Client: How does a binder grip a site made largely of alanine and proline, with few large hydrophobic groups and several arginines? That is the problem with my target, a GPP34 family phosphoprotein from Streptomyces.

Target: MTTPAQFYALCAAAHGSFPPPRRETETGRGLAGAMLLQGALAGRMDLSGDRVRPTGRGRNGDPVLDAFLAYIEASARDRAPSNWVERLGPAALAAPRPGLCPGGGQSPGGRAGIRPSEALRRVRRSVEDPDRSAPHAVAAGALIAASGLHDLCWPGLTRDEASRRTLRAVAALGPAGLPAARAATAVSHSLSGSAGALAFPG

Starting nanobody: EVQLVESGGGLVQPGGSLTLSCAASGFISDFTLMAWYRQAPGKKRELVAGIFRNGLTLYMDSVKGRFTISRDNAKNSVYLQMNSLRAEDTAVYYCAALNNDYGPYEYWGQGTLVTVSS

Backbone model:
């Protein structure tokens, strides 16, 4: 299960629908961060510097993700990760949704989908007691916290507390967790400095 | 099974206009991203524009303001209006239907050639 799929499942768990009401901007930017992260994990994007740098290499795997990464690759400007998150947020929110297996509908991708409640438990466990076999769950938790959607997973925690716990869990992944930390930081920065910027009319 | 058929390519002078059409047959889910890609000789295929079922659009920077993607859901068709054409727009243009809701799928048309030359 990819990081965008885990993020999506967490949002669906909280409300039974997507996106959570009145949280469209945060949700879209969290998803954009997850897409950047997945691009970095596939070797297509380098998030280590001040700007997102396409590598010209790496694996294709998801046609929708590949279209978003192609859009970045075709850009005439280098942008900071937070600027890309802000710019891509509305499109990420409108993108084809990762397959979920809610129990009532049958997806063409079959029974490998994650139920929203199972995704929630998995993220909570992975952040509390990080497991190398669930790095996407740890990353999704960090992106949820960075998006200000932490109440979906941890009612009663402040954003700062949720961010500290999730980034500590990301750090426990070692160097493999660095892209996740950078994506979460990009999401947090995109939301703290640009109220209303680049919002699409709905 | 989905089939995509492009039309409208041709020879046009710099500064001219052209409309590409893409007719889709078969089932396309509500969340499918419809897109135009292009491939110039010796270059990789690149995204030009995309449109979602809700009308949201994406454009590569070099075509923004010159090209407009649109869709007609009743006709199951997608269009690319290309204005102020330049020599560097010369390419084979492909229509694509892209989705990952229930597993990844992609369908591609055969392509239509656009040549911008004086």

Consultant: Small nonpolar side chains need close cover, and charged ones need partners or water. Every structure and binding effect we discuss is inferred by computation, not observed.

We number sequentially along each chain, without an antibody scheme. In the binder's CDR2 loop, Phe52, Leu56 and Leu58 cover a patch around target Phe68 and Ala91. In CDR3, Leu98, Pro104 and Glu106 gather around target Pro63. The framework also contributes, with Leu47 against target Tyr71. Each candidate is made from the best design so far, the parent.

Client: Does changing binder Asp101 to Glu and Gly103 to Asn make it tighter or looser than the parent?

Consultant: Much looser, by prediction. In CDR3, Asp101 lies against target Pro96 and Arg97 and hydrogen-bonds to the Arg97 backbone, while Gly103 has no stable contact. The candidate has no reliable binding pose. Glutamate may overreach, or the loop may need glycine's flexibility, but the pair cannot separate these explanations.

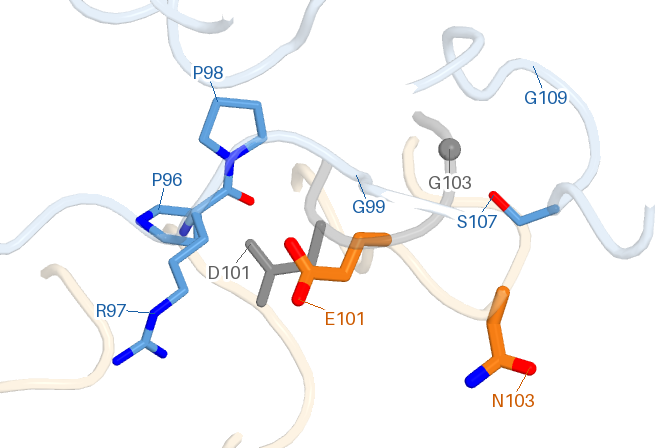
Asp101 to Glu and Gly103 to Asn near target Pro96, Arg97 and Ser107, with old side chains gray, new ones orange and target residues blue. Throughout, dashed lines are the polar contacts of just the one model drawn; a bond that most other predictions lack is treated as absent in the text.

Client: Which way does Thr32 to Phe shift affinity?

Consultant: Downward; predicted affinity drops sharply. This CDR1 threonine has no lasting target contact, yet with phenylalanine the binder cannot be placed confidently. Lost contacts don't explain that; perhaps the ring crowds the interface or distorts the loop.

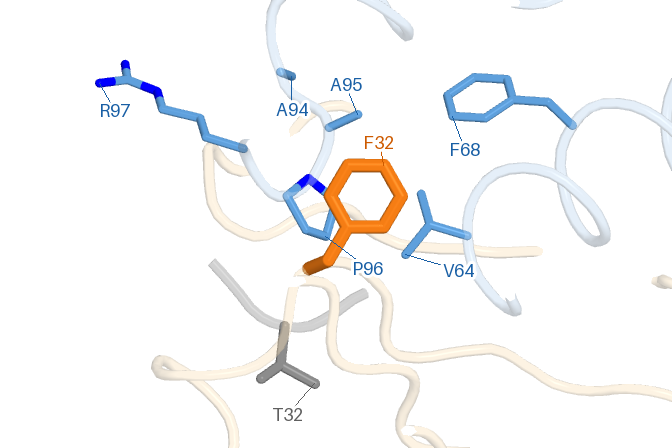
Thr32 to Phe, overlaid on the parent's pose near target Val64, Phe68 and Pro96.

Client: Where does Asn54 to Asp land relative to the parent?

Consultant: Far below it in predicted binding. Asn54, in CDR2, only grazes target Ala94, and the candidate finds no convincing pose. The shape hardly changes, so I suspect the cost is a negative charge beside a nonpolar patch.

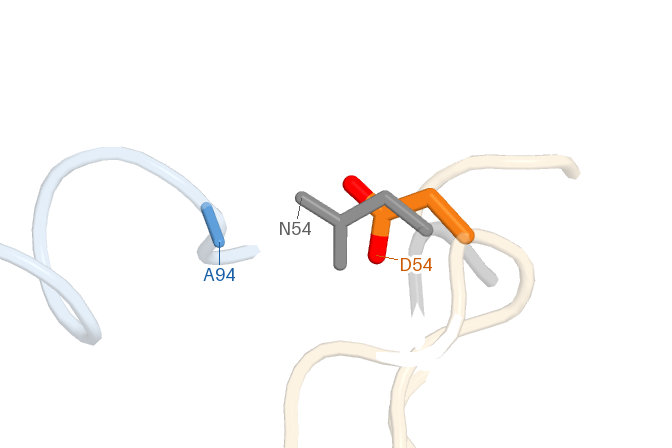
Asn54 to Asp, overlaid on the parent's pose beside target Ala94.

Client: Does Phe31 to Trp impair binding?

Consultant: No, it improves predicted binding, and this becomes the parent. The CDR1 phenylalanine only brushes target Pro96 and Arg97, whereas tryptophan rests against Arg97. Its broader ring plausibly offers more surface to the arginine. Binder Asp101 loses its packing against both target residues, apparently an affordable trade.

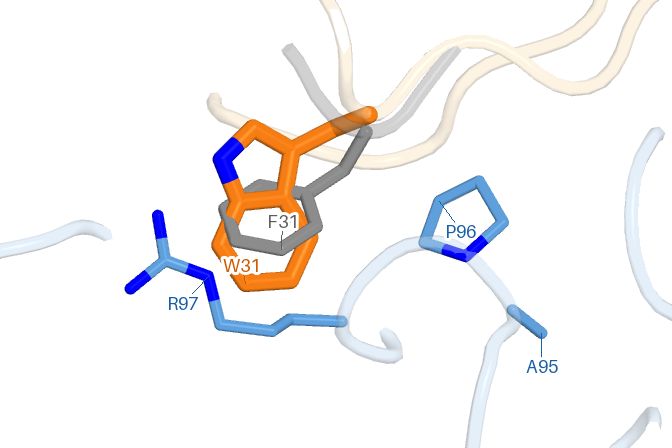
Phe31 to Trp beside target Ala95, Pro96 and Arg97.

Client: With Tyr105 to Arg, is binding increased, decreased or unchanged?

Consultant: Increased in the predictions, so Arg105 is kept. Either residue at this CDR3 position only skims target Pro63. Elsewhere, binder Asp61 gains packing and a backbone hydrogen bond with target Ala76 but loses a salt bridge to target Arg79, and binder Leu47 leaves target Ala70. These mixed changes don't clearly explain the gain.

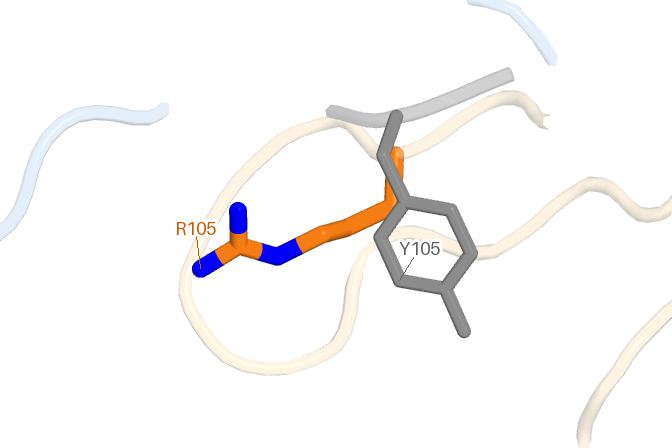
Tyr105 to Arg, with no target residue close enough to draw.

Client: Is a candidate with Arg53 to Asp and Glu106 to Arg tighter or looser?

Consultant: Far looser, as modelled. Arg53 in CDR2 has only glancing contact with target Leu93 and Ala94, but Glu106 forms a salt bridge with target Arg59 and leans on Pro63. With both charges reversed, no dependable pose remains. Repulsion between binder Arg106 and target Arg59 is plausible, though neither edit is isolated.

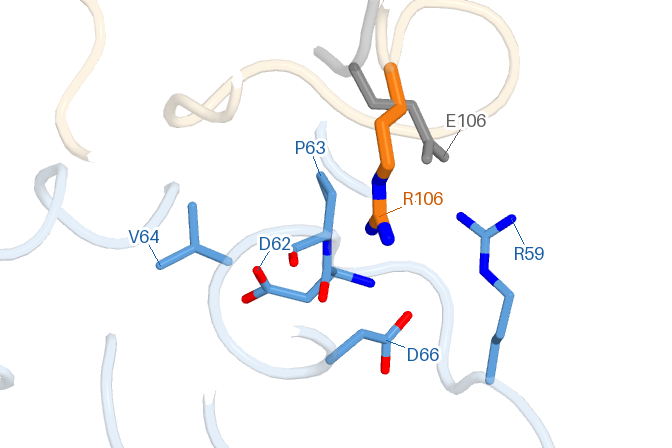
Glu106 to Arg, overlaid on the parent's pose near target Arg59, Asp62 and Pro63.

Client: In which direction does Phe52 to Ser move affinity?

Consultant: Downward; a large drop is expected. This CDR2 ring spans target Phe68, Ala91, Ala94 and Ala95. Small, polar serine is unlikely to cover that hydrophobic surface, and the candidate has no credible docking. The ring probably acts as an anchor.

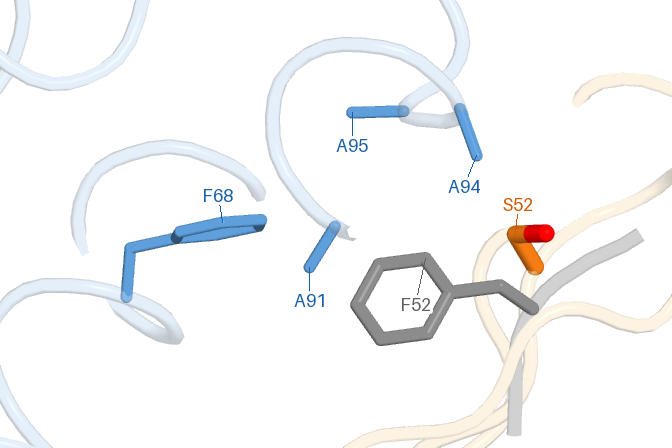
Phe52 to Ser among target Phe68, Ala91, Ala94 and Ala95.

Client: Where do Leu58 to Met and Tyr102 to Phe put the binder relative to the parent?

Consultant: Above it in predicted binding, and both carry forward. In CDR2, Leu58 contacts target Tyr71 and Ala91, while methionine keeps only Tyr71. In CDR3, Tyr102 scarcely reaches target Gln106, whereas phenylalanine settles against target Pro108. Binder Asn100 also loses its hydrogen bond to target Asp62. Aromatic rings pair well with proline, which may help, but neither edit can take sole credit.

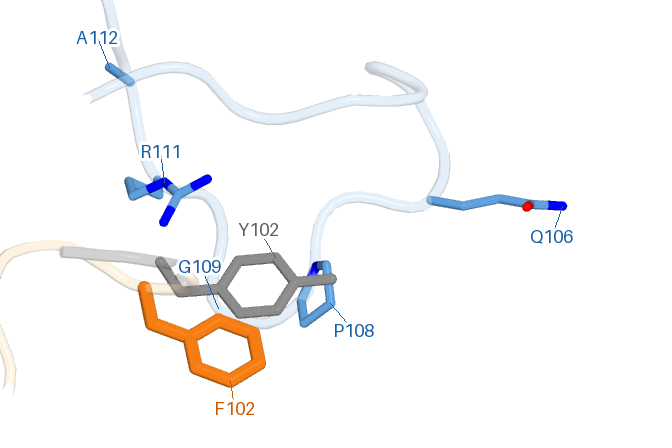
Tyr102 to Phe near target Gln106, Pro108 and Arg111.

Client: Does Asn100 to Phe impair binding?

Consultant: Yes, predicted binding is badly impaired. This CDR3 asparagine lightly touches target Asp62 and the loop from Pro96 to Gly99. Phenylalanine leaves no trustworthy pose, perhaps because a nonpolar ring suits neither the acid nor the backbone groups nearby.

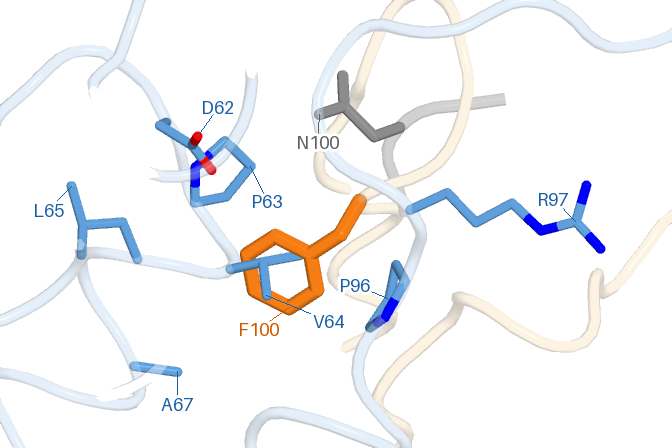
Asn100 to Phe, overlaid on the parent's pose near target Asp62, Val64 and Pro96.

Client: How would you classify the effect on binding of Tyr59 to Asp with Asp101 to Ile?

Consultant: Decreased, by prediction. Position 59 in CDR2 grazes target Tyr71 either way. Asp101 has no stable contact in this parent, and isoleucine only brushes target Pro96, Arg97, Gly99 and Leu100. Binder Met60 gains contact with target Tyr71 and binder Asn100 regains its bond to target Asp62, but binder Trp31 loses its hold on target Pro96. That loss may matter, though either edit could be responsible.

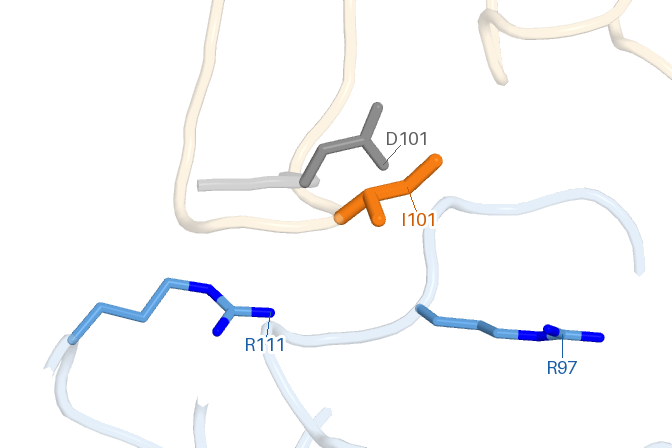
Asp101 to Ile near target Arg97 and Arg111.

Client: Does Glu106 to Asp give a tighter or a looser binder?

Consultant: A much looser one is predicted. Glutamate reaches both target Arg59 and Pro63, while aspartate yields no reliable pose. The charge is the same and the chain just one methylene shorter, which suggests that reach matters here.

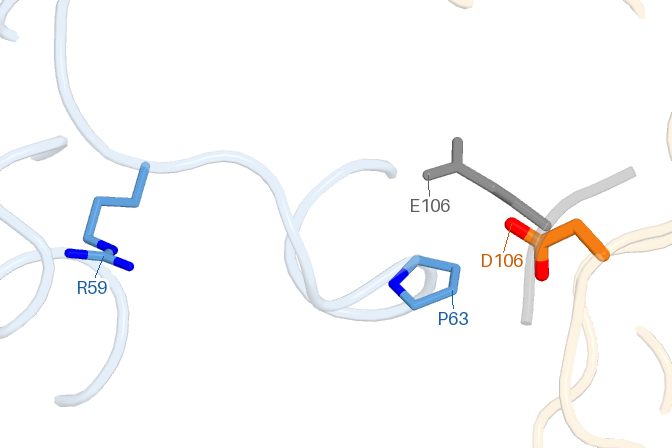
Glu106 to Asp beside target Arg59 and Pro63.

Client: Which way does affinity go when Leu98 to Tyr accompanies Glu106 to Asp?

Consultant: Steeply downward, as computed. Both parent residues rest on target Pro63, Glu106 also pairs with target Arg59, and the candidate cannot be docked with confidence. Aspartate alone is already very damaging, so we learn only that tyrosine doesn't rescue it.

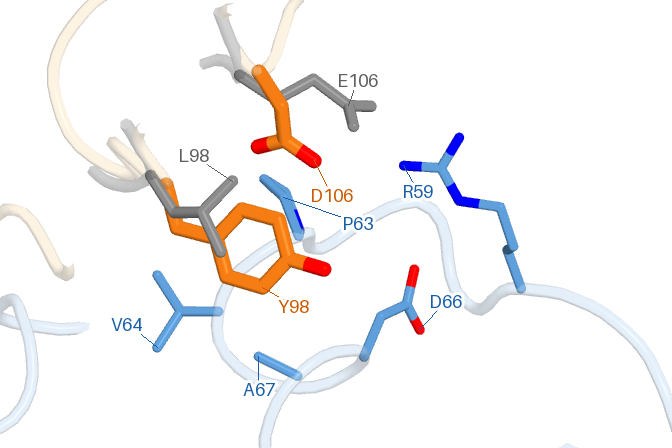
Leu98 to Tyr and Glu106 to Asp, overlaid on the parent's pose near target Arg59, Pro63 and Ala67.

Client: Where does Arg53 to Ile with Asn100 to Tyr land against the parent?

Consultant: Far below it in modelled binding. Arg53 just reaches target Ala94, and Asn100 sits lightly by target Asp62 and the Pro96 loop. No convincing pose survives the edits. This echoes phenylalanine at position 100, although losing Arg53 may contribute.

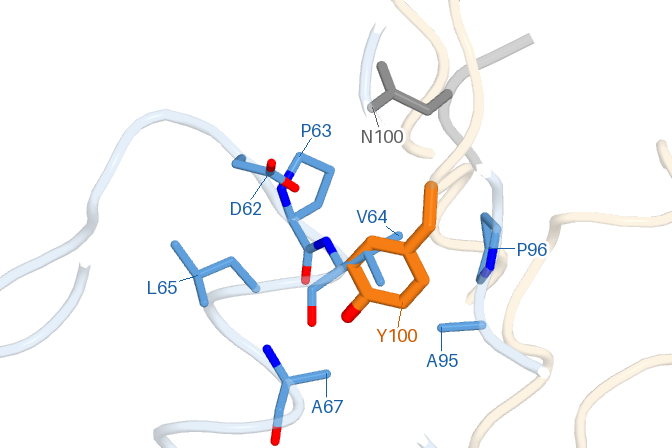
Asn100 to Tyr, overlaid on the parent's pose near target Asp62, Val64 and Pro96.

Client: Do Leu56 to Trp and Gly103 to Gln impair binding?

Consultant: Yes, predicted binding is impaired. In CDR2, tryptophan covers target Pro90 and Ala91 as leucine does, so its bulk finds no new partner. Glutamine loses glycine's faint contact with target Arg111. Binder Asn100 gains a hydrogen bond to target Asp62, and binder Asp101 one to the target's Arg97 backbone, so the contacts don't readily explain the decline.

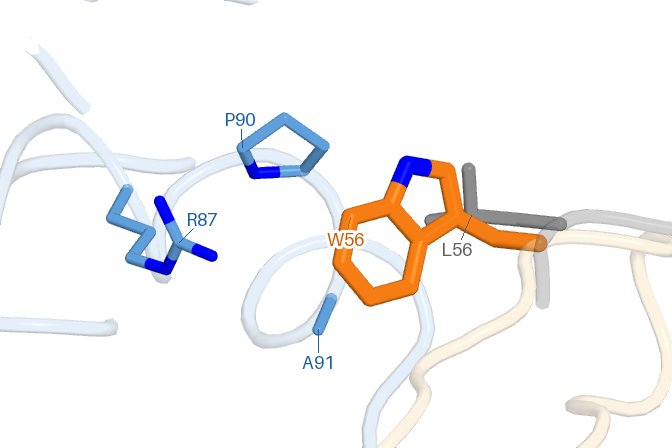
Leu56 to Trp near target Arg87, Pro90 and Ala91.

Client: Is binding increased, decreased or unchanged by Phe102 to Val with Gly103 to Asp?

Consultant: Greatly decreased, in the predictions. The parent sets Phe102 against target Pro108 and Gly103 near target Arg111; the candidate has no dependable pose. Valine may be too short to replace the ring, or aspartate may restrict the loop. Having an arginine near the new acid is evidently not enough.

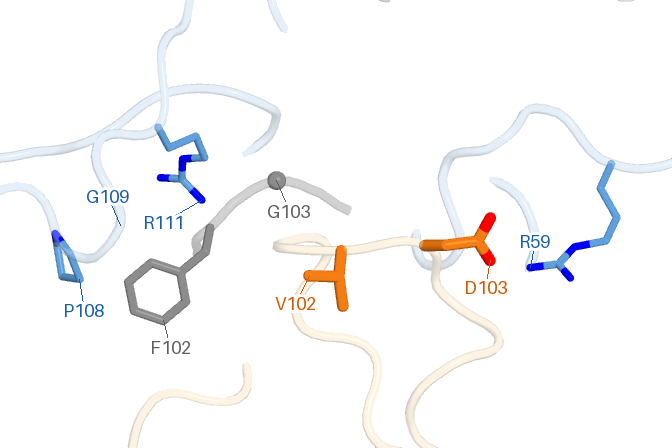
Phe102 to Val and Gly103 to Asp, overlaid on the parent's pose near target Arg59, Pro108 and Arg111.

Client: Is the Asn100 to Leu candidate tighter or looser than the parent?

Consultant: Much looser, by prediction. Asparagine's light contacts with target Asp62 and the Pro96 loop give way to an uncertain pose. Leucine is close to asparagine in size, so ring bulk alone cannot explain this position. A small polar side chain seems to suit it.

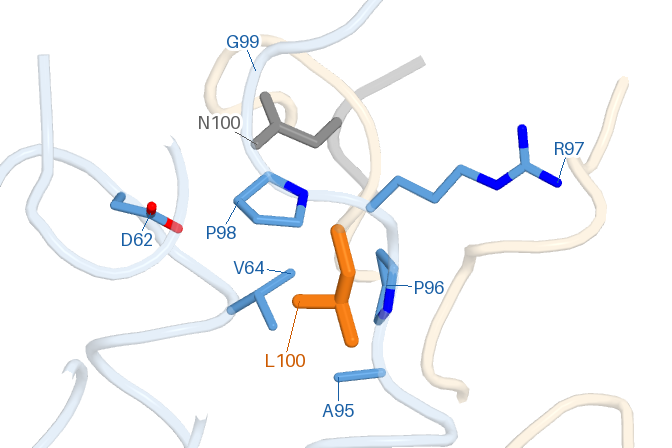
Asn100 to Leu, overlaid on the parent's pose near target Asp62, Pro96 and Arg97.

Client: Which design is best overall?

Consultant: The one carrying Phe31 to Trp, Leu58 to Met, Tyr102 to Phe and Tyr105 to Arg. Its predicted binding is far better than the starting nanobody's, with moderate confidence in the modelled interface.

Final sequence: EVQLVESGGGLVQPGGSLTLSCAASGFISDWTLMAWYRQAPGKKRELVAGIFRNGLTMYMDSVKGRFTISRDNAKNSVYLQMNSLRAEDTAVYYCAALNNDFGPREYWGQGTLVTVSS

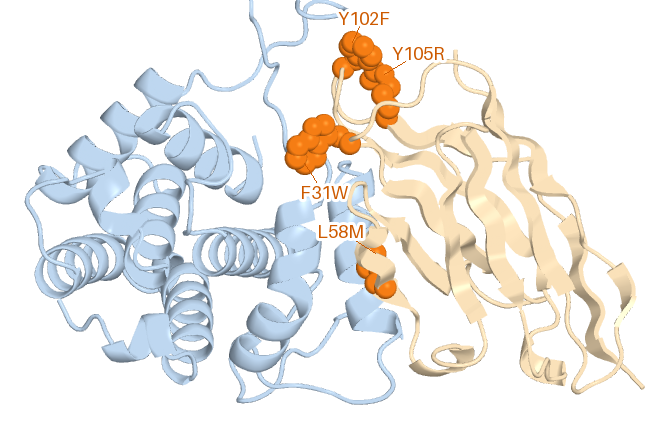
The whole final complex, with the target pale blue, the binder pale orange and the side chains that differ from the start as orange spheres.

Client: So what does this target want from a binder?

Consultant: The predictions favor aromatic cover for its alanine- and proline-rich surfaces. Binder Phe52 spans target Phe68, Ala91, Ala94 and Ala95, binder Trp31 lies along target Ala95 to Arg97, and binder Phe102 meets target Pro108. Aliphatic binder residues complete the surface: Leu33 on target Pro96, Leu47 and Met58 on target Tyr71, Leu56 on target Pro90 and Ala91, and Leu98 and Pro104 on target Pro63.

Among the binder's polar residues, they favor a glutamate at 106, long enough to reach target Arg59, and asparagine at 100. Asp61 hydrogen-bonds to the target's Ala76 backbone, and Arg105 helps for reasons that remain unclear.

They argue against serine at 52, aspartate at 54 or 106, phenylalanine at 32 and hydrophobic residues at 100. Binder Arg53, Asp101 and Gly103 also look worth keeping, though that evidence comes only from paired edits. At this site, a binder residue with little target contact is not necessarily free to change.